Scientist: The target is a DUF4189 domain-containing protein from an Alphaproteobacteria bacterium: MIRITGFAAAAFLVSAATASADYGAIYFSQDTGAYGYSWNYRTQEAAEDAAYNECRRHRSRPRDCVMATWFRNACGALAVGDGNGWGASWGRTIREAERKALNTCRDYNNTGCRVEVSFCSDQ

The starting nanobody, numbered sequentially along its chain, is: EVQLQASGGGLVQAGGSLRLSCAASGSIFRFYSVAWYRQSPGKERELVAKSSRGRKYYADSVKGRFTISNDAAKNTVDLQMNSLKPEDTAVYYCNAVRPLSPGADDDYEDVWGQGTQVTVSS

Predicted starting complex, target first:
Amino acid sequence: MIRITGFAAAAFLVSAATASADYGAIYFSQDTGAYGYSWNYRTQEAAEDAAYNECRRHRSRPRDCVMATWFRNACGALAVGDGNGWGASWGRTIREAERKALNTCRDYNNTGCRVEVSFCSDQ
Amino acid sequence: EVQLQASGGGLVQAGGSLRLSCAASGSIFRFYSVAWYRQSPGKERELVAKSSRGRKYYADSVKGRFTISNDAAKNTVDLQMNSLKPEDTAVYYCNAVRPLSPGADDDYEDVWGQGTQVTVSS
Repeated sequence: MIRITGFAAAAFLVSAATASADYGAIYFSQDTGAYGYSWNYRTQEAAEDAAYNECRRHRSRPRDCVMATWFRNACGALAVGDGNGWGASWGRTIREAERKALNTCRDYNNTGCRVEVSFCSDQ
Repeated sequence: EVQLQASGGGLVQAGGSLRLSCAASGSIFRFYSVAWYRQSPGKERELVAKSSRGRKYYADSVKGRFTISNDAAKNTVDLQMNSLKPEDTAVYYCNAVRPLSPGADDDYEDVWGQGTQVTVSS
């Protein structure tokens, strides 16, 4: 009676889990307070490159741009405090990312931590 | 696969200077941290200098003589070595670390490259 087809490949459909990944990143220069950020990229590497290059192109000409965070189908935040002390994180929502970034900034014993930028990878 | 390359080694007299560079096949600035290690014959590899998210660390034996820095124009992380001593003779390696997942504390790519020989003669 029943024919066993291969499971299956059809049942998989590879879930068309496909093409929708959106990446973002944030880079920060503590020396200058400059930052760069990126969203809506197809790969982590492209998002990182874009955010790094934006940080580097800031008119203050920062030389110390470093990765703050990257995220995929998620939201990221940068918190900056007095003396450009900082923290960054990501979360499933902007609020979660901001809370975690502020906590990270404070965990490094910075004062005056406040959110400088927050956004989601698909914005 | 990402690969690192350390360069800039050579022979120098005691008191001299050298500048080492660490490059990646992509951009070295995709990494959380970049570190310089060295290994002398018969000894274990030791950390010399490290830059992690902008924070710098130096081994006690090199403090004040060595400086780690970014070179954005060359896309490298450099180690400036001044006041070199014969005991600085070693193969120098760079190591870099990046996260494989967002925010993952335990999912890191730890990448090494070929070393560059530094020889300091008296």

Colleague: All structures and binding effects here are computed, not measured.

Scientist: If the nanobody acquires Arg53→Ser in CDR2, which direction would binding move?

Colleague: Upward, most likely. Arg53 lies against target Trp86. Serine keeps that contact and adds a hydrogen bond to the backbone of target Met67, so a short polar side chain seems to suit this strand. Binder Pro99 gains contact with target Trp70, while binder Tyr32 leaves Met67. This design becomes the incumbent, the one to beat.

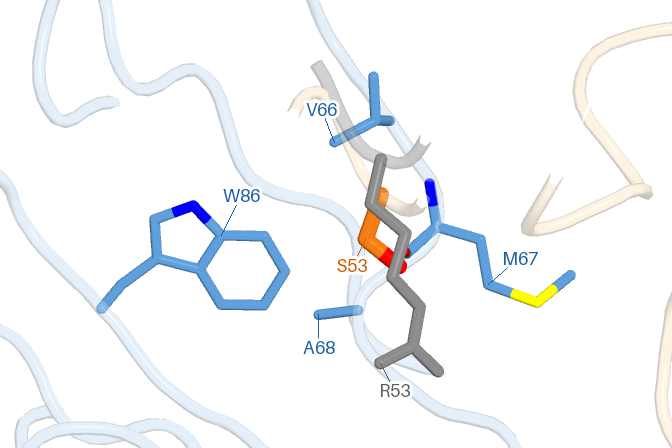
Arg53→Ser beside target Val66, Met67, Ala68 and Trp86, with the old side chain gray, the new one orange and target residues blue. Each close-up shows one of several predicted models, with close polar atoms joined by dashes; a bond that most other predictions lack is treated as absent in the text.

Scientist: Would Arg55→Met in CDR2 be a step backward?

Colleague: Yes, predicted binding worsens sharply. Arg55 hydrogen-bonds to the backbone of target Trp86 and rests against that residue and target Tyr108. Methionine offers length but no side-chain hydrogen-bond donor, which may be why this design has no reliable placement on the target. Arg55 stays.

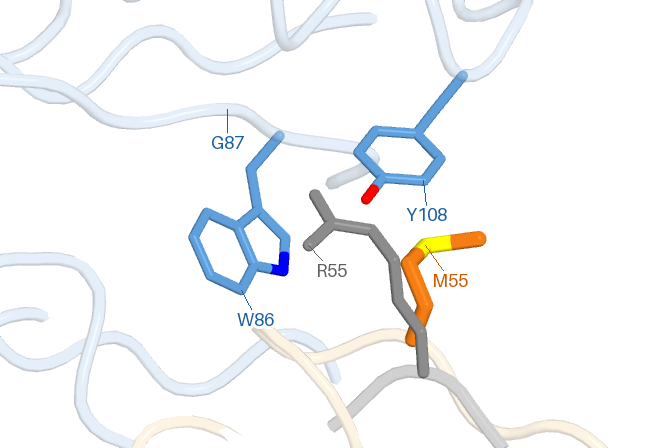
Arg55→Met near target Trp86, Gly87 and Tyr108.

Scientist: Judge Ser101→Gly with Pro102→Asp, both in CDR3. Does binding drop?

Colleague: Yes, it drops steeply in the prediction. Ser101 only grazes target Trp70, but Pro102 nestles against target Trp70, Phe71, Arg72 and Trp90. Losing that ring while loosening the loop may cost more than this incumbent can bear. No dependable complex emerges, and the pair is set aside.

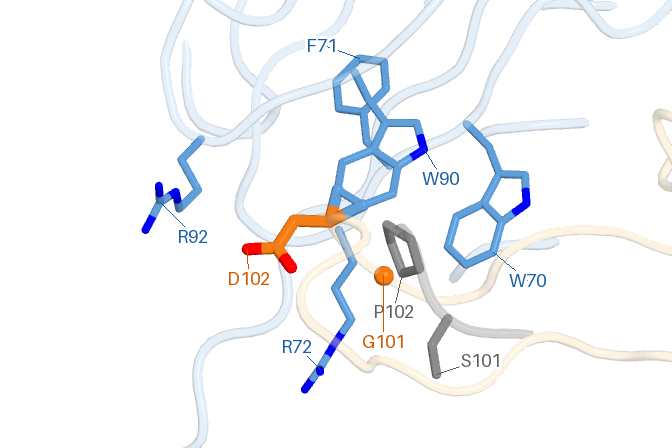
Ser101→Gly and Pro102→Asp with target Trp70, Phe71, Arg72, Trp90 and Arg92.

Scientist: Does Leu100→Phe with Pro102→Asp, again in CDR3, impair binding?

Colleague: Yes, it is expected to be badly impaired. Leu100 just brushes target Gln44 and Trp70, so the more obvious loss is again proline's fit against the aromatic patch. With the binding position uncertain, I cannot separate the replacements. The incumbent stands.

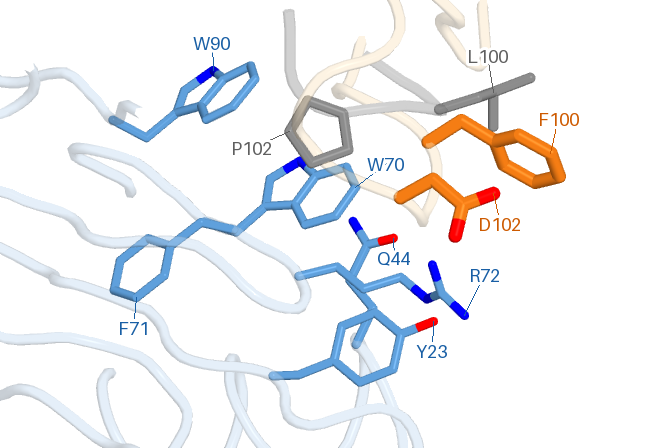
Leu100→Phe and Pro102→Asp laid onto the earlier pose, with target Tyr23, Gln44, Trp70, Phe71, Arg72 and Trp90.

Scientist: Suppose the incumbent takes Ser53→Thr in CDR2 and Arg98→Trp in CDR3. Which way does binding go?

Colleague: Far downward, most likely. Tryptophan cannot make Arg98's salt bridges to Glu45 and Glu48 on a target helix. Threonine keeps a hydroxyl, but its methyl might crowd the approach to target Met67. Either could explain why no clear pose forms, and neither is kept.

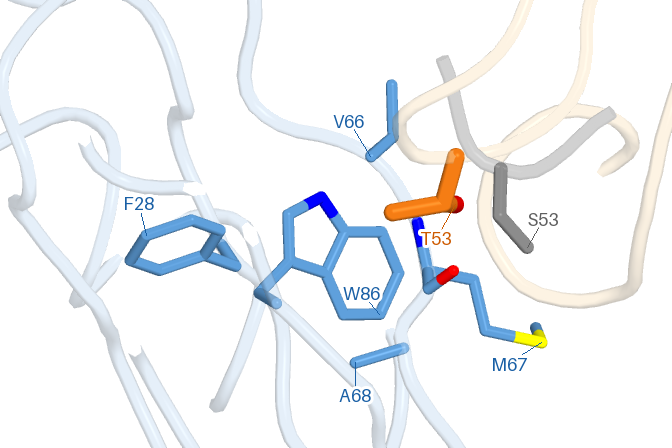
Ser53→Thr laid onto the earlier pose, with target Phe28, Val66, Met67, Ala68 and Trp86.

Scientist: Would Gly54→Pro in CDR2 with Ser101→Gly be a step backward?

Colleague: Yes, a long one, by the prediction. Gly54 skims target Val66 and Ser101 skims target Trp70, so little direct contact is at stake, yet the docking becomes unreliable. Proline may distort the turn between binder Ser53 and Arg55. The incumbent holds.

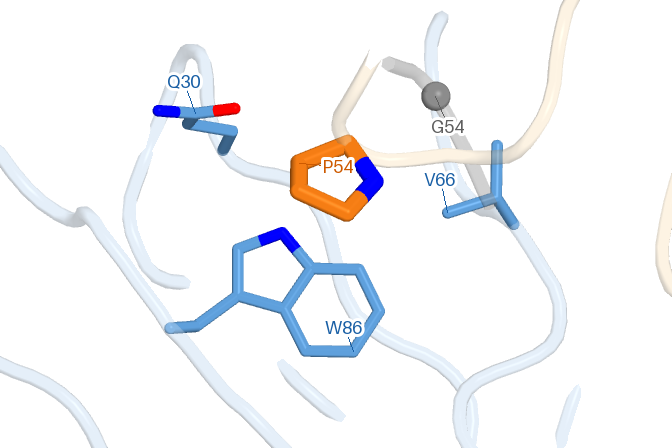
Gly54→Pro laid onto the earlier pose, with target Gln30, Val66 and Trp86.

Scientist: Consider Arg30→Gly in CDR1 with Pro102→Tyr. Does binding fall?

Colleague: Yes, computed binding falls a long way. Arg30 lies along target Glu45 and Glu48 and forms salt bridges with Glu48 and Asp49, which glycine cannot do. Tyrosine also puts a much larger ring where proline meets the target's aromatics. The complex is unresolved, so blame cannot be assigned, and both are dropped.

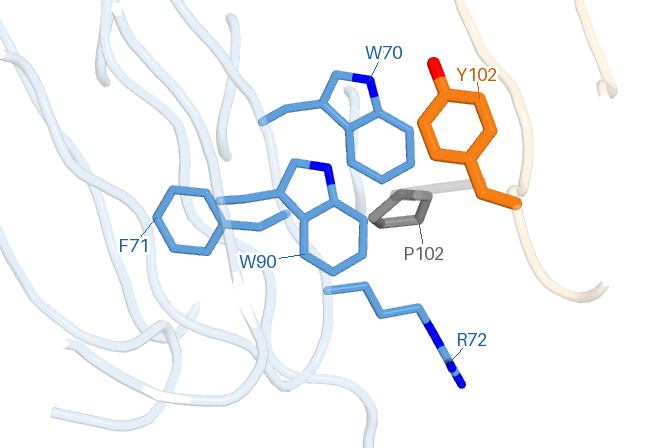
Pro102→Tyr laid onto the earlier pose, with target Trp70, Phe71, Arg72 and Trp90.

Scientist: Does Arg55→Ile with Arg98→His impair binding?

Colleague: Yes, severely, in the model. Isoleucine cannot supply Arg55's hydrogen bond to target Trp86, and histidine, shorter and mostly neutral, is a poor partner for target Glu45 and Glu48. Both losses may contribute to the lack of a trustworthy pose. The arginines stay.

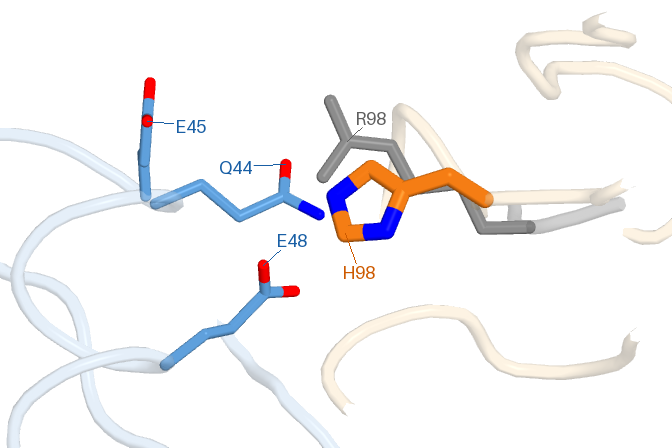
Arg98→His near target Gln44, Glu45 and Glu48.

Scientist: If the incumbent acquires Phe29→Trp in CDR1 and Val97→Lys in CDR3, where does binding move?

Colleague: Strongly upward, most likely. Like phenylalanine, Trp29 makes a backbone hydrogen bond to target Tyr27 and leans on target Tyr52. It adds close contact with Tyr27 and a hydrogen bond to target Asp49, plausibly through its ring NH. Binder Pro99 also gains a backbone hydrogen bond to target Gln44. Position 97 has no lasting target contact before or after, though an indirect contribution remains possible. Both replacements enter the incumbent.

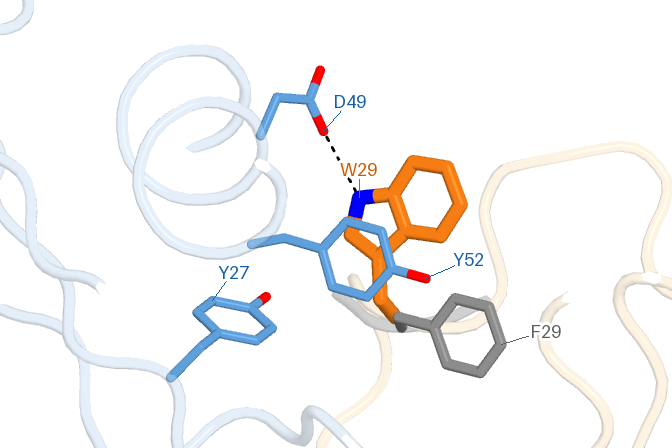
Phe29→Trp with target Tyr27, Asp49 and Tyr52.

Scientist: Would Gly54→Phe with Ser101→Val be a step backward?

Colleague: Yes, predicted binding worsens greatly. Phe54 reaches target Trp86, Thr104 and Tyr108, and binder Ser53 picks up target Val66, but Arg55 loses its hold on both Trp86 and Tyr108. Val101, like serine, merely grazes target Trp70. The new ring appears to displace a more useful neighbour, so the incumbent remains.

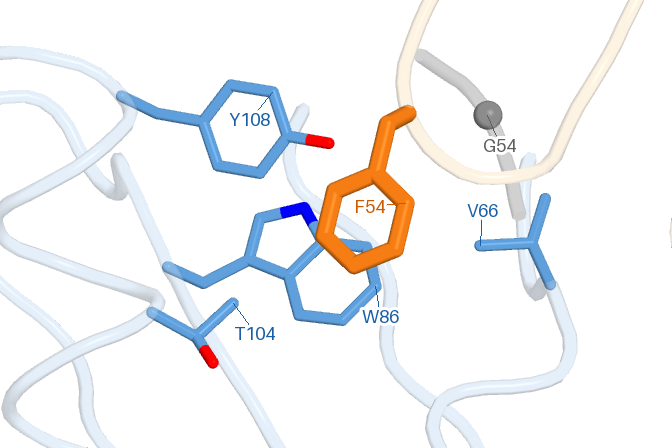
Gly54→Phe with target Val66, Trp86, Thr104 and Tyr108.

Scientist: Judge Ser101→Gly with Pro102→Asp on the current incumbent. Does binding drop?

Colleague: No, this time it is predicted to climb. Proline's contacts with target Trp70, Phe71 and Trp90 disappear. Asp102 lightly touches target Tyr23 and Arg72, and Gly101 brushes Tyr23 and Gln44. Binder Tyr32 now settles against target Met67 and Trp70, although Trp29 loses its close fit to target Tyr27 and Arg98 its salt bridge to target Glu45. Perhaps Trp29 and Lys97, absent before, let the loop rearrange without unseating the binder. The pair is carried forward.

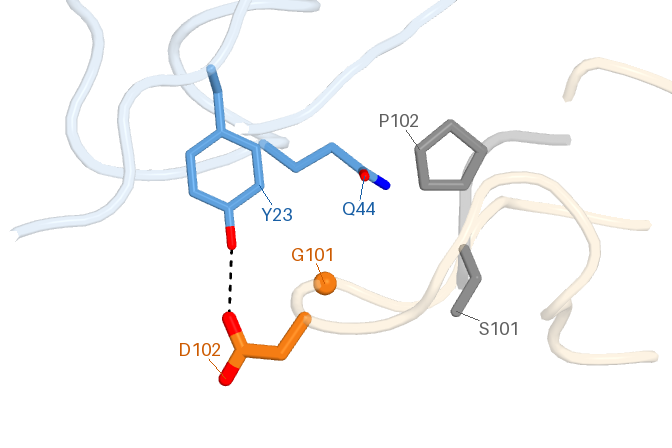
Ser101→Gly and Pro102→Asp, with the old binder laid onto the new pose, near target Tyr23 and Gln44.

Scientist: Does Arg55→Tyr with Pro99→Val in CDR3 impair binding?

Colleague: Yes, heavily, as computed. Tyr55 keeps target Tyr108 but loses Trp86. Val99 retains proline's backbone hydrogen bond to target Gln44 and its contact with Trp70, but not the snug fit against Gln44 and Met67. The binder shifts, Tyr32 leaves target Met67 and Trp70, and Ser53 loses its hydrogen bond. The damage seems to spread across the loops, and neither replacement is kept.

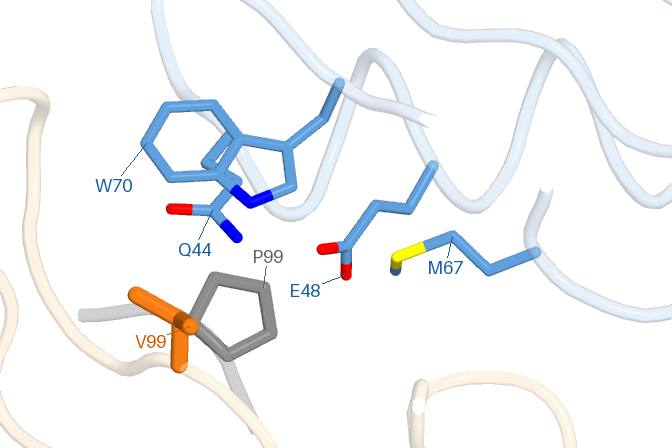
Pro99→Val with target Gln44, Glu48, Met67 and Trp70.

Scientist: With Leu100→Phe alone, which direction would binding move?

Colleague: Probably nowhere; it stays about flat. Leucine skims target Gln44, and phenylalanine skims target Trp70 instead. The position seems too peripheral for a larger hydrophobic group to help, so the incumbent keeps leucine.

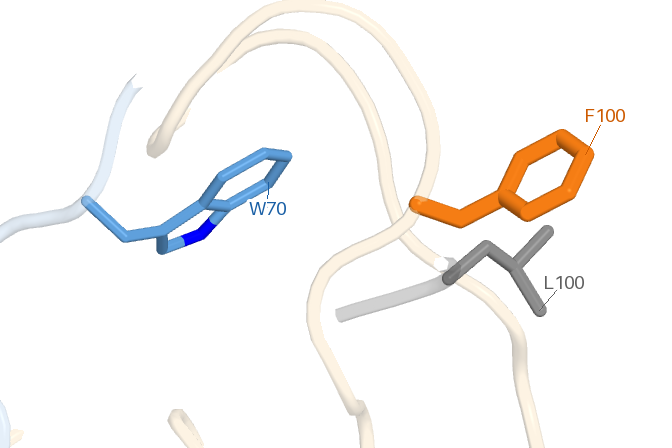
Leu100→Phe near target Trp70.

Scientist: Would Trp29→Lys with Pro99→Met be a step backward?

Colleague: Yes, a large predicted one. Lysine could in principle pair with target Asp49, but has no ring to lay against Tyr52. Methionine swaps proline's compact fit against target Gln44, Met67 and Trp70 for a flexible chain. No credible complex shows which matters more, and the incumbent stands.

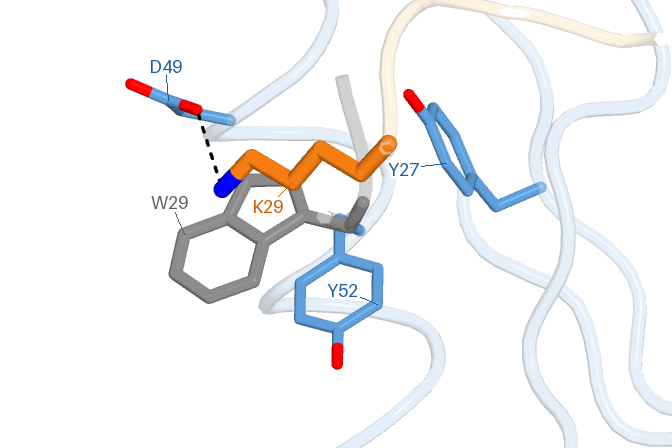
Trp29→Lys with target Tyr27, Asp49 and Tyr52.

Scientist: Take Arg55→Ser with Gly101→Val. Does binding drop?

Colleague: Yes, modelled binding drops sharply. Ser55, apparently too short to reach target Trp86 or Tyr108, makes no stable contact. Binder Ser53 lets go of target Met67 and Trp86, and Tyr32 of target Trp70. Val101 only brushes target Gln44. This fits Arg55 bracing CDR2, though valine may contribute. Both are discarded.

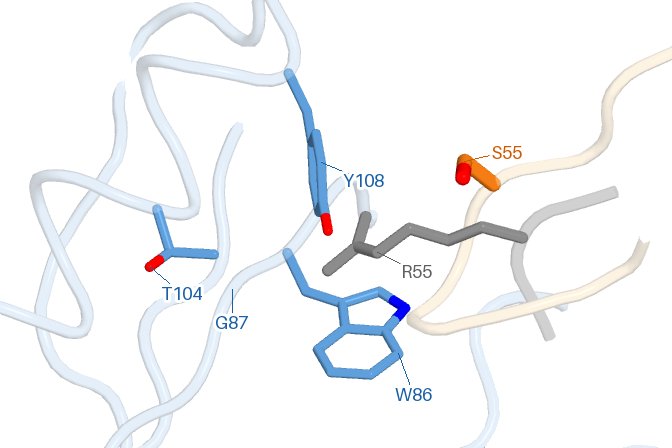
Arg55→Ser with target Trp86, Gly87, Thr104 and Tyr108.

Scientist: Does Trp29→Phe with Phe31→Leu, both in CDR1, impair binding?

Colleague: Yes, the predicted impairment is large, and the pose becomes uncertain. Phenylalanine cannot make tryptophan's hydrogen bond to target Asp49. Still, earlier incumbents dock with Phe29, so that may not be the whole story. Phe31 hardly meets target Met67, but could support the loop's shape. The incumbent is unchanged.

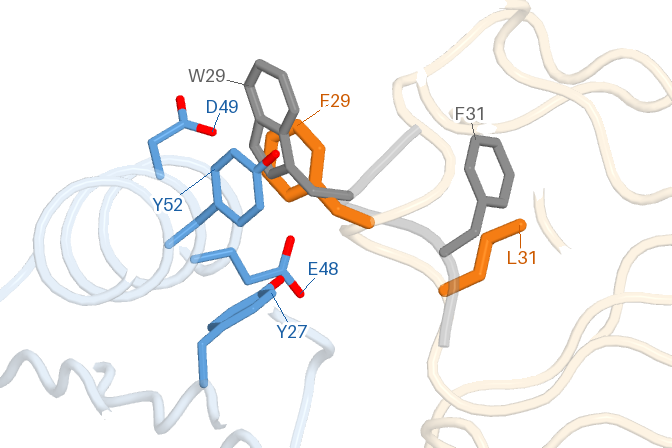
Trp29→Phe and Phe31→Leu, with target Tyr27, Glu48, Asp49 and Tyr52.

Scientist: Suppose the incumbent acquires Trp29→Tyr and Gly101→Ser. Which way does binding go?

Colleague: Most likely it stays level. Tyr29 preserves the hydrogen bonds to target Tyr27 and Asp49 and fits against both, as well as Tyr52, suggesting that another ring with a donor can serve. Ser101 makes a backbone hydrogen bond to target Tyr23, and binder Arg30 adds a hydrogen bond to target Glu45's backbone and a salt bridge to Glu48. The contacts don't explain why no gain follows. The incumbent stays.

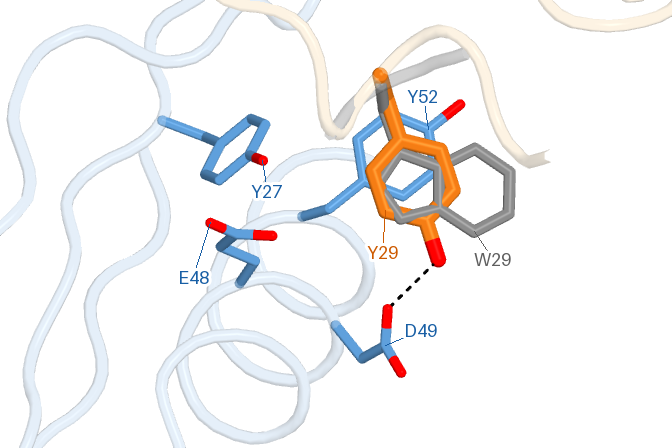
Trp29→Tyr with target Tyr27, Glu48, Asp49 and Tyr52.

Scientist: Would Gly54→Pro by itself be a step backward?

Colleague: Yes, binding is expected to worsen greatly, and no convincing pose remains. Glycine scarcely contacts target Val66, so its value probably lies in its small size and backbone freedom, which let binder Ser53 and Arg55 reach their partners. Glycine stays.

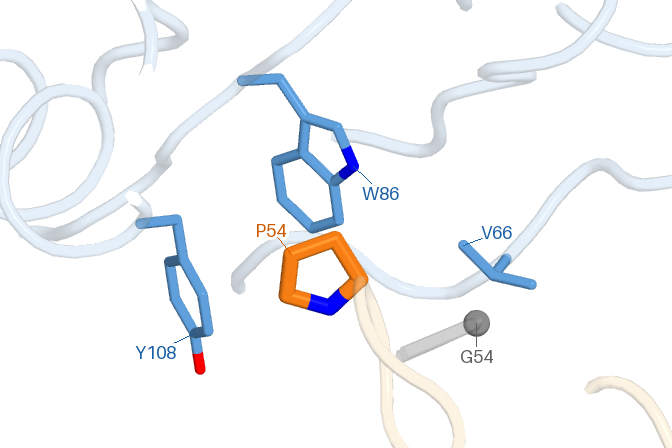
Gly54→Pro laid onto the earlier pose, with target Val66, Trp86 and Tyr108.

Scientist: Which design is best overall?

Colleague: The one carrying Phe29→Trp, Arg53→Ser, Val97→Lys, Ser101→Gly and Pro102→Asp. It is predicted to bind far better than the start, with a confidently modelled interface: EVQLQASGGGLVQAGGSLRLSCAASGSIWRFYSVAWYRQSPGKERELVAKSSSGRKYYADSVKGRFTISNDAAKNTVDLQMNSLKPEDTAVYYCNAKRPLGDGADDDYEDVWGQGTQVTVSS

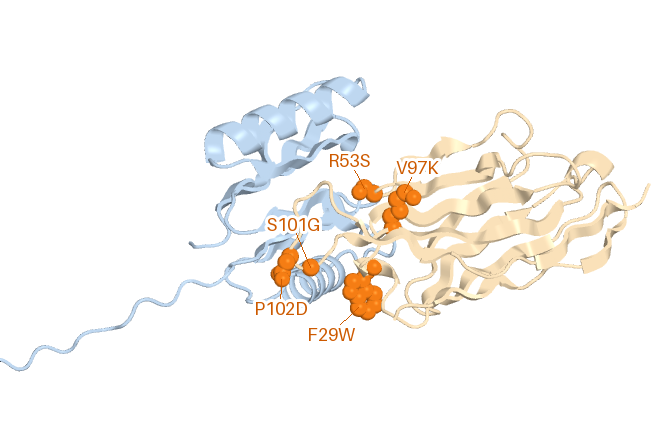
The whole final complex, with the target pale blue, the binder pale orange and side chains that differ from the start as orange spheres.

Scientist: What does this target want from a binder?

Colleague: Along the target's acidic helix, the predictions favor an aromatic hydrogen-bond donor at binder position 29, tryptophan or tyrosine, to meet target Tyr27, Asp49 and Tyr52, with Arg30 beside it engaging target Glu45 and Asp49. In CDR2 they favor a small polar Ser53 for the backbone of target Met67, a flexible Gly54, and a long, hydrogen-bonding Arg55 against target Trp86 and Tyr108. Binder Tyr32 and Pro99 cover target Met67 and Trp70 with their rings, and Pro99 also holds target Gln44.

Binder position 100 tolerates leucine or phenylalanine, while Gly101 with Asp102 helps only once Trp29 and Lys97 are present. The predictions disfavor proline or bulk at 54 and every alternative tried at 55. Designs that lose Arg30, Arg98, Pro99 or the ring at 29 also fare poorly, though each carries another replacement that may share the blame.